Side-chain changes in a nanobody designed against a TfoX/Sxy family protein

The site on the TfoX/Sxy family protein from Phaeodactylibacter sp. posed a mixed chemical problem. A helix displayed polar side chains around a leucine, while a neighboring strand carried a phenylalanine and basic residues. A binder had to cover the nonpolar groups without depriving the polar ones of hydrogen bonds. All structures and effects described here came from computational prediction, not measurement, and real binding may differ.

Target sequence: MEKNTTFANRENYLNYILGQLSELDNFTFRKMIGGIGFFRDELMFGAIIGGKLRFRASAACAEQCGTTSYLFDEWARQSCEVPENVIEDKAVLKSWAERSIALLERGKERA

Starting nanobody sequence: EVQLVESGGGLVQAGGSLRLSCVASGITFRKRAFAWYRQPPGNERDWVATIVGSTSLYADSVKGRFTVSRDNAKNTLYLQMNSLEPEDTATYYCWDAGNKIWGQGTLVTVSS

Residues were numbered sequentially along each chain, not by an antibody convention. In the starting model, framework Tyr37 hydrogen-bonded to target Asn12 and Asn15, and framework Trp47 lay against target Glu11. Ala33 of CDR1 covered target Leu18. CDR2 engaged target Asn15 through Thr50 and surrounded target Phe29 with Val52, Thr55 and Leu57. In CDR3, Gly98 reached target Lys90, and Lys100 met target Tyr16 and Gln20. Each mutant was made from, and compared with, the best design so far, termed the incumbent. All changes were in the binder.

(1) The S56T mutant was predicted to bind about as avidly as the incumbent. Neither serine nor threonine at this CDR2 position kept a steady contact with the target, so the added methyl group probably had nothing to cover. Elsewhere, binder Lys31 formed a salt bridge with target Asp25, without evident benefit. The change was not kept.

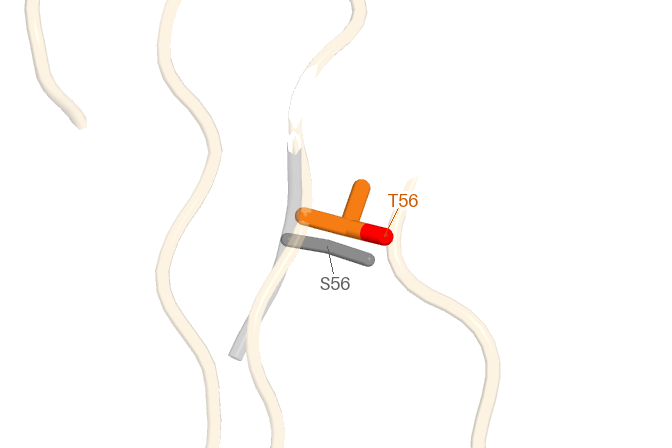
S56T, with no target residue near enough to draw; in the close-ups the old side chain is gray, the new one orange and target residues blue. The close-ups each come from a single predicted structure, whose polar contacts are dashed; some don't hold up in repeat predictions, and the text doesn't count them.

(2) Introducing L57T into CDR2 was expected to weaken binding. Leu57 had rested against target Phe29 and Lys31, whereas the mutant could not be placed reliably on the target. The shorter, more polar threonine presumably covered the aromatic ring and the lysine's hydrocarbon stem less well. Leu57 was retained.

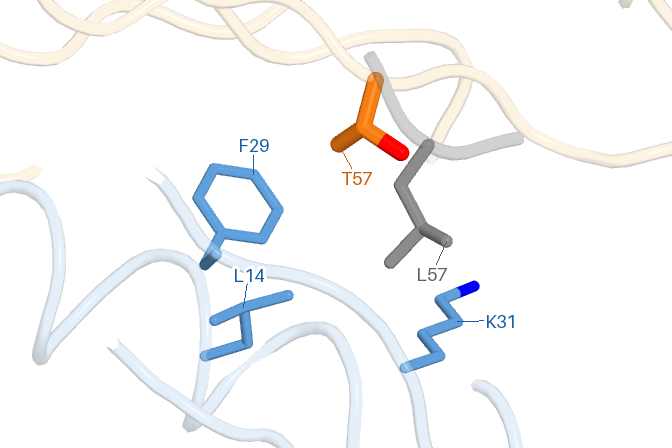
L57T with target Leu14, Phe29 and Lys31.

(3) Calculations indicated that K31R, T55L and A97V together disfavored complex formation. In the incumbent, Lys31 of CDR1 had no persistent partner, Thr55 of CDR2 lay against target Phe29, and Ala97 of CDR3 grazed target Asn15 and Gly19. The mutant had no well-defined binding arrangement. Each replacement added bulk, so crowding was plausible, but none could be singled out. The set was discarded.

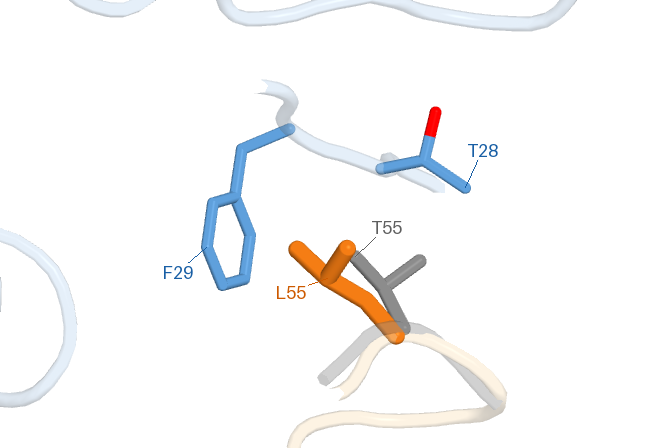
T55L near target Thr28 and Phe29, with the mutant superimposed on the incumbent's pose.

(4) The A97T mutant was predicted to bind less avidly than the incumbent. Ala97 had faced the target helix at Asn15 and Gly19, and with threonine the placement of the binder became uncertain. A branched side chain may not have fitted so near the helix, an inference that also suited the earlier valine. Alanine stayed.

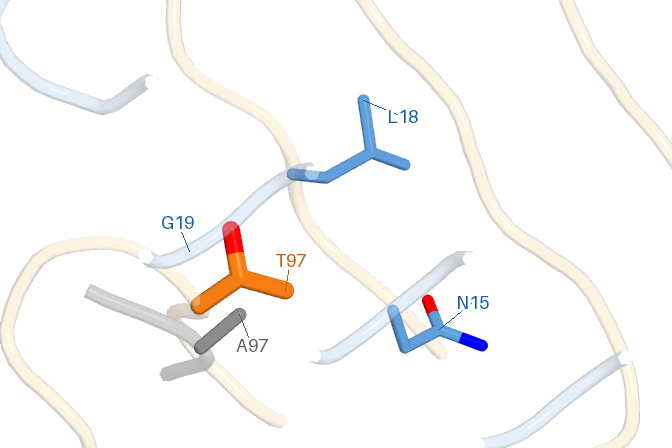
A97T with target Asn15, Leu18 and Gly19.

(5) With V52R, T55A and L57R introduced into CDR2, binding was expected to weaken. All three original residues had contacted target Phe29, with Val52 also reaching target Leu18 and Leu57 reaching target Lys31. No dependable model of the mutant complex emerged. Placing arginines over a nonpolar patch bordered by target Arg30 and Lys31 was probably costly, although the effects could not be separated. None was kept.

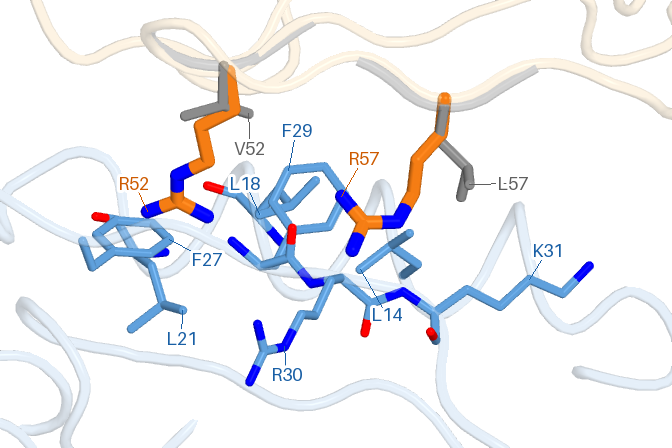
V52R and L57R superimposed on the incumbent's pose, among target residues including Leu18, Phe29, Arg30 and Lys31.

(6) By calculation, T55L alone disfavored complex formation. Threonine had fitted against target Phe29, but leucine left the binder without a settled position. Greater hydrophobicity thus did not help beside this ring, perhaps because leucine was too large or lacked a hydroxyl group. This change could have sufficed to explain mutant 3, and it was rejected.

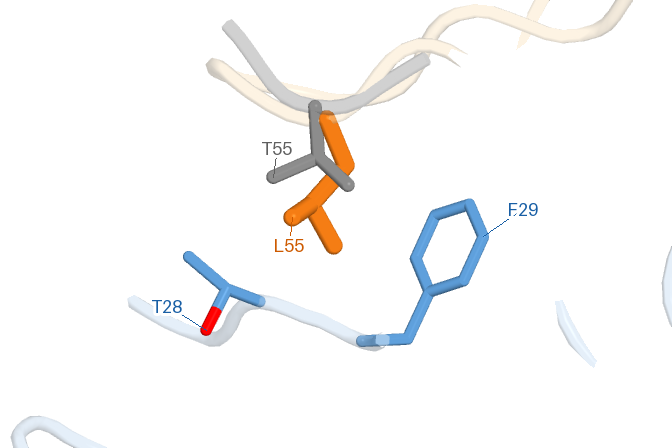
T55L superimposed on the incumbent's pose beside target Thr28 and Phe29.

(7) The mutant combining F29I, T55S and G98A was predicted to bind far more avidly than the incumbent. Binder position 29, in CDR1, made no lasting target contact as either residue. Ser55 preserved the packing against target Phe29 and added a hydrogen bond to its backbone, possibly because the unbranched side chain could orient its hydroxyl more freely. Ala98 kept the backbone hydrogen bond from CDR3 to target Lys90 and may have stiffened the loop. No change could be credited individually, and all three passed into the new incumbent.

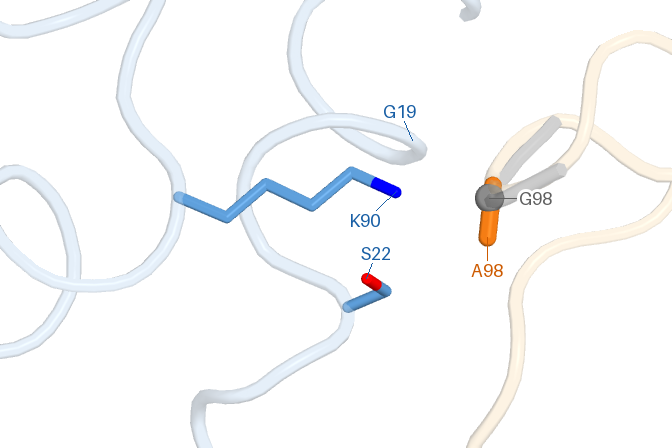
G98A with target Gly19, Ser22 and Lys90.

(8) Introducing S55G was expected to weaken binding greatly. Both the packing on target Phe29 and the hydrogen bond to its backbone disappeared. The backbones of Gly55 and binder Val52 bonded to target Thr28 instead, while binder Lys100 lost its packing on target Tyr16 and binder Lys63 approached the like-charged target Lys31. The serine side chain apparently helped hold the wider interface in register, and it was retained.

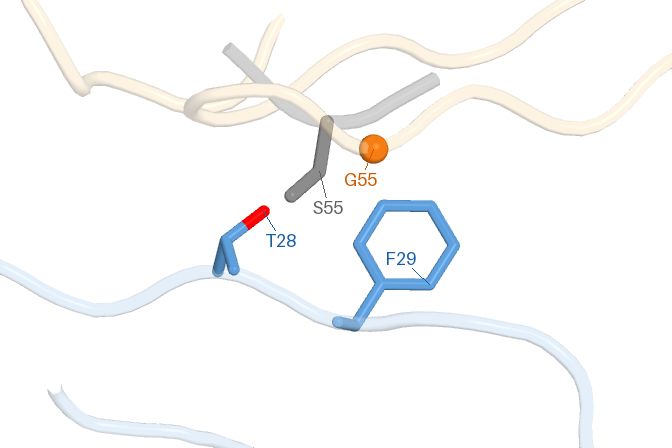
S55G with target Thr28 and Phe29.

(9) Calculations indicated that T50S, S54R and A98K jointly disfavored complex formation. In CDR2, Ser50 kept the hydrogen bond to target Asn15, but Arg54 lost the light contact that serine had made with target Thr28. Lys98 preserved the backbone bond to target Lys90 and added packing on target Ser22, and binder Val52 gained contact with target Phe27. The contacts did not readily explain the decline, although repulsion between Lys98 and target Lys90 was possible. The incumbent stood.

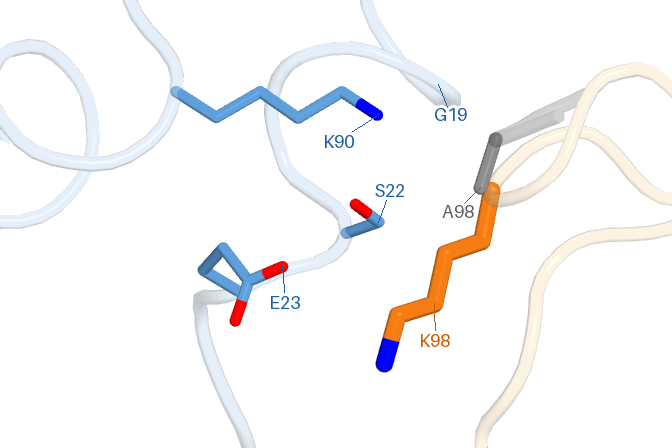
A98K with target Gly19, Ser22, Glu23 and Lys90.

(10) The A98Q mutant was predicted to bind far less avidly than the incumbent. Ala98 had bonded to target Lys90 through its backbone, and the glutamine mutant yielded no trustworthy complex. A longer side chain could add nothing to that bond and may have been awkward to accommodate. Size was not a full explanation, since the lysine-containing mutant had kept the bond. Ala98 remained.

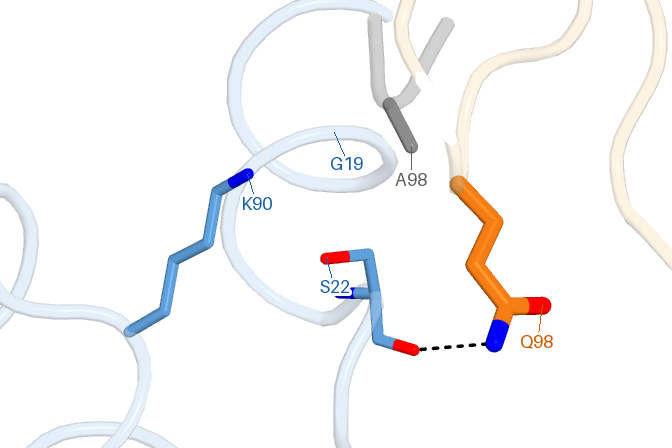
A98Q with target Gly19, Ser22 and Lys90.

(11) With S55W introduced, binding was expected to weaken sharply. Serine had both touched target Phe29 and bonded to its backbone, whereas the tryptophan mutant found no consistent placement. The indole was probably too large to sit against the strand. Together with the leucine and glycine results, this suggested a need for a small hydroxyl-bearing side chain, and Ser55 stayed.

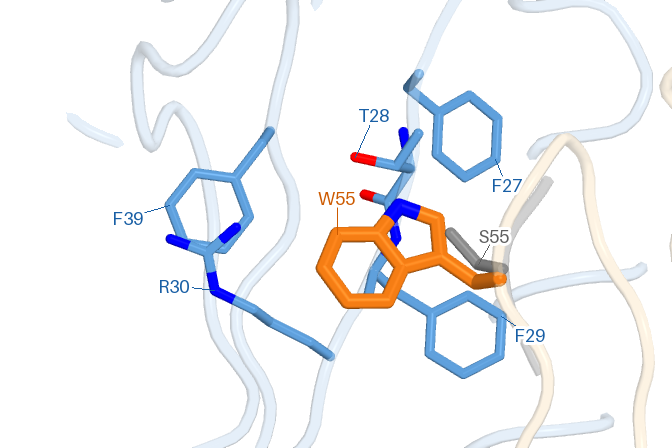
S55W superimposed on the incumbent's pose, with target Phe27, Thr28, Phe29, Arg30 and Phe39.

(12) According to the calculations, G53N favored complex formation. Gly53 in CDR2 had made no stable contact, whereas asparagine hydrogen-bonded to the backbone of target Phe27. Its short amide side chain seemed well suited to an available backbone group at the approach to the strand. This mutant became the incumbent.

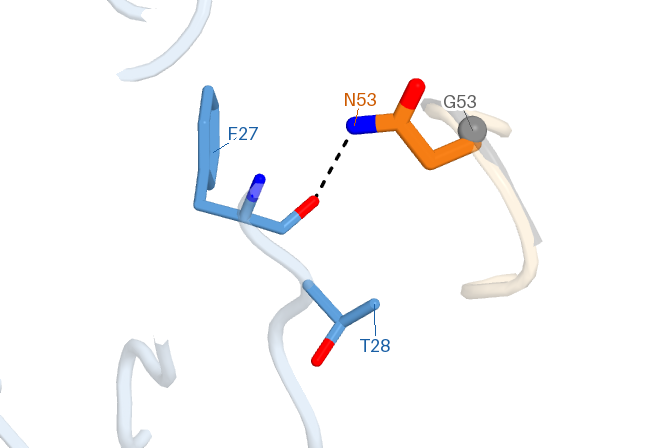
G53N with target Phe27 and Thr28.

(13) The S56N mutant was predicted to bind much as the incumbent did. Ser56 by now brushed target Phe29, and asparagine did no more than that. As with threonine earlier, this peripheral position appeared indifferent to an exchange of small polar residues. Serine was kept.

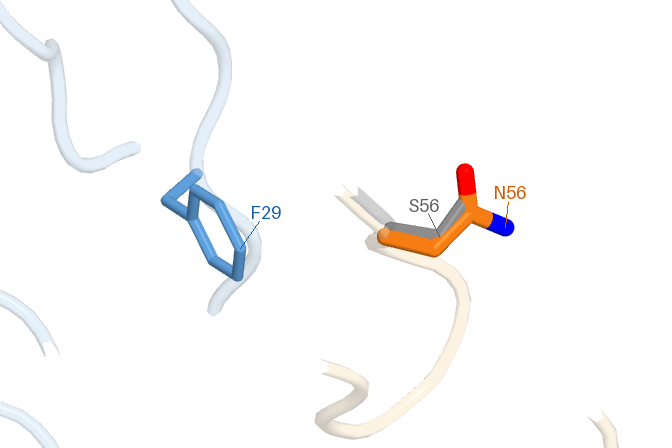
S56N with target Phe29.

(14) Introducing S54L was expected to weaken binding. The glancing contact of Ser54 with target Thr28 was lost, and leucine found no replacement. So small a loss explained little by itself. A large side chain may have suited this part of CDR2 poorly, consistent with the arginine in mutant 9. The change was discarded.

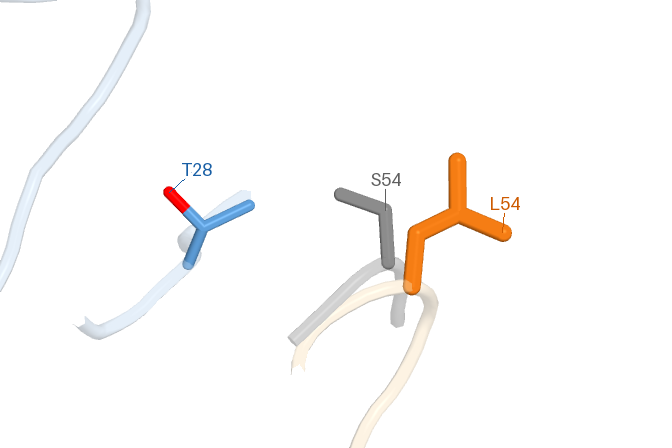
S54L with target Thr28.

(15) Calculations indicated that N53M disfavored complex formation. Methionine lay along target Asp25, Asn26 and Phe27 but gave up the hydrogen bond to the Phe27 backbone. Nonpolar contact with this largely polar loop apparently did not compensate, even though it was more extensive. Asn53 was retained.

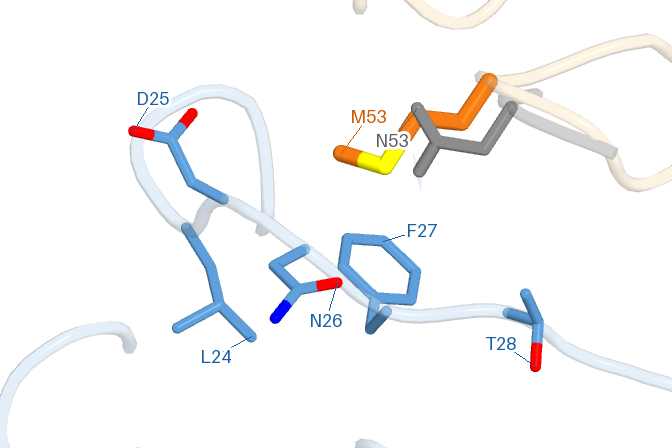
N53M with the target segment from Leu24 to Thr28.

(16) The V52G mutant was predicted to bind more avidly than the incumbent. Val52 had packed against target Leu18 and Phe29, while glycine only skimmed Phe29. Binder Asn53 also lost its bond to target Phe27, and binder Leu57 its contact with target Lys31. These losses did not explain the gain; removing the side chain may have let CDR2 settle with less strain. The change was adopted.

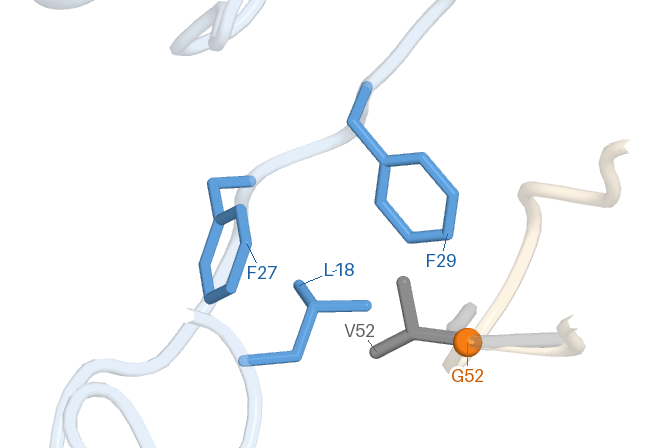
V52G with target Leu18, Phe27 and Phe29.

Mutant 16 was the best design overall. It carried F29I, V52G, G53N, T55S and G98A, gave a confidently modelled interface, and was predicted to bind far better than the starting nanobody.

Final nanobody sequence: EVQLVESGGGLVQAGGSLRLSCVASGITIRKRAFAWYRQPPGNERDWVATIGNSSSLYADSVKGRFTVSRDNAKNTLYLQMNSLEPEDTATYYCWDAANKIWGQGTLVTVSS

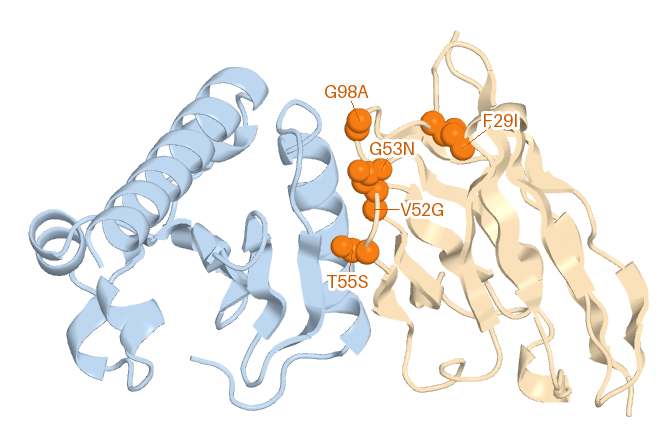
The final complex, with the target pale blue, the binder pale orange and side chains differing from the start as orange spheres.

Taken together, the predictions favored a binder that met the target helix with hydrogen bonds and surrounded target Phe29 with modestly sized side chains. On the helix, Tyr37 bonded to target Asn12 and Asn15, Trp47 covered target Glu11, Ala33 covered target Leu18, and Lys100 engaged target Tyr16 and Gln20. These binder residues were never varied, so their roles rested on modelled contacts alone. Around target Phe29, the preferred arrangement had nonpolar leucine at binder position 57, a small hydroxyl side chain at 55 to reach the strand backbone, and Thr50 touching the ring while bonding to target Asn15. Glycine was preferred to valine at 52. Asparagine was favored at 53, although its hydrogen bond did not persist in the final model. In CDR3, alanine suited both 97, close to the helix, and 98, whose backbone bonded to target Lys90.

The predictions argued against bulk at binder positions 54 and 55, removal of the side chain at 55, threonine at 57, branching at 97, methionine at 53 and glutamine at 98. Combinations placing positive charge near the target's basic residues also fared poorly, whereas position 56 tolerated the small polar residues tried. At this site, close fit and hydrogen bonds to the target backbone were generally favored over added side-chain surface.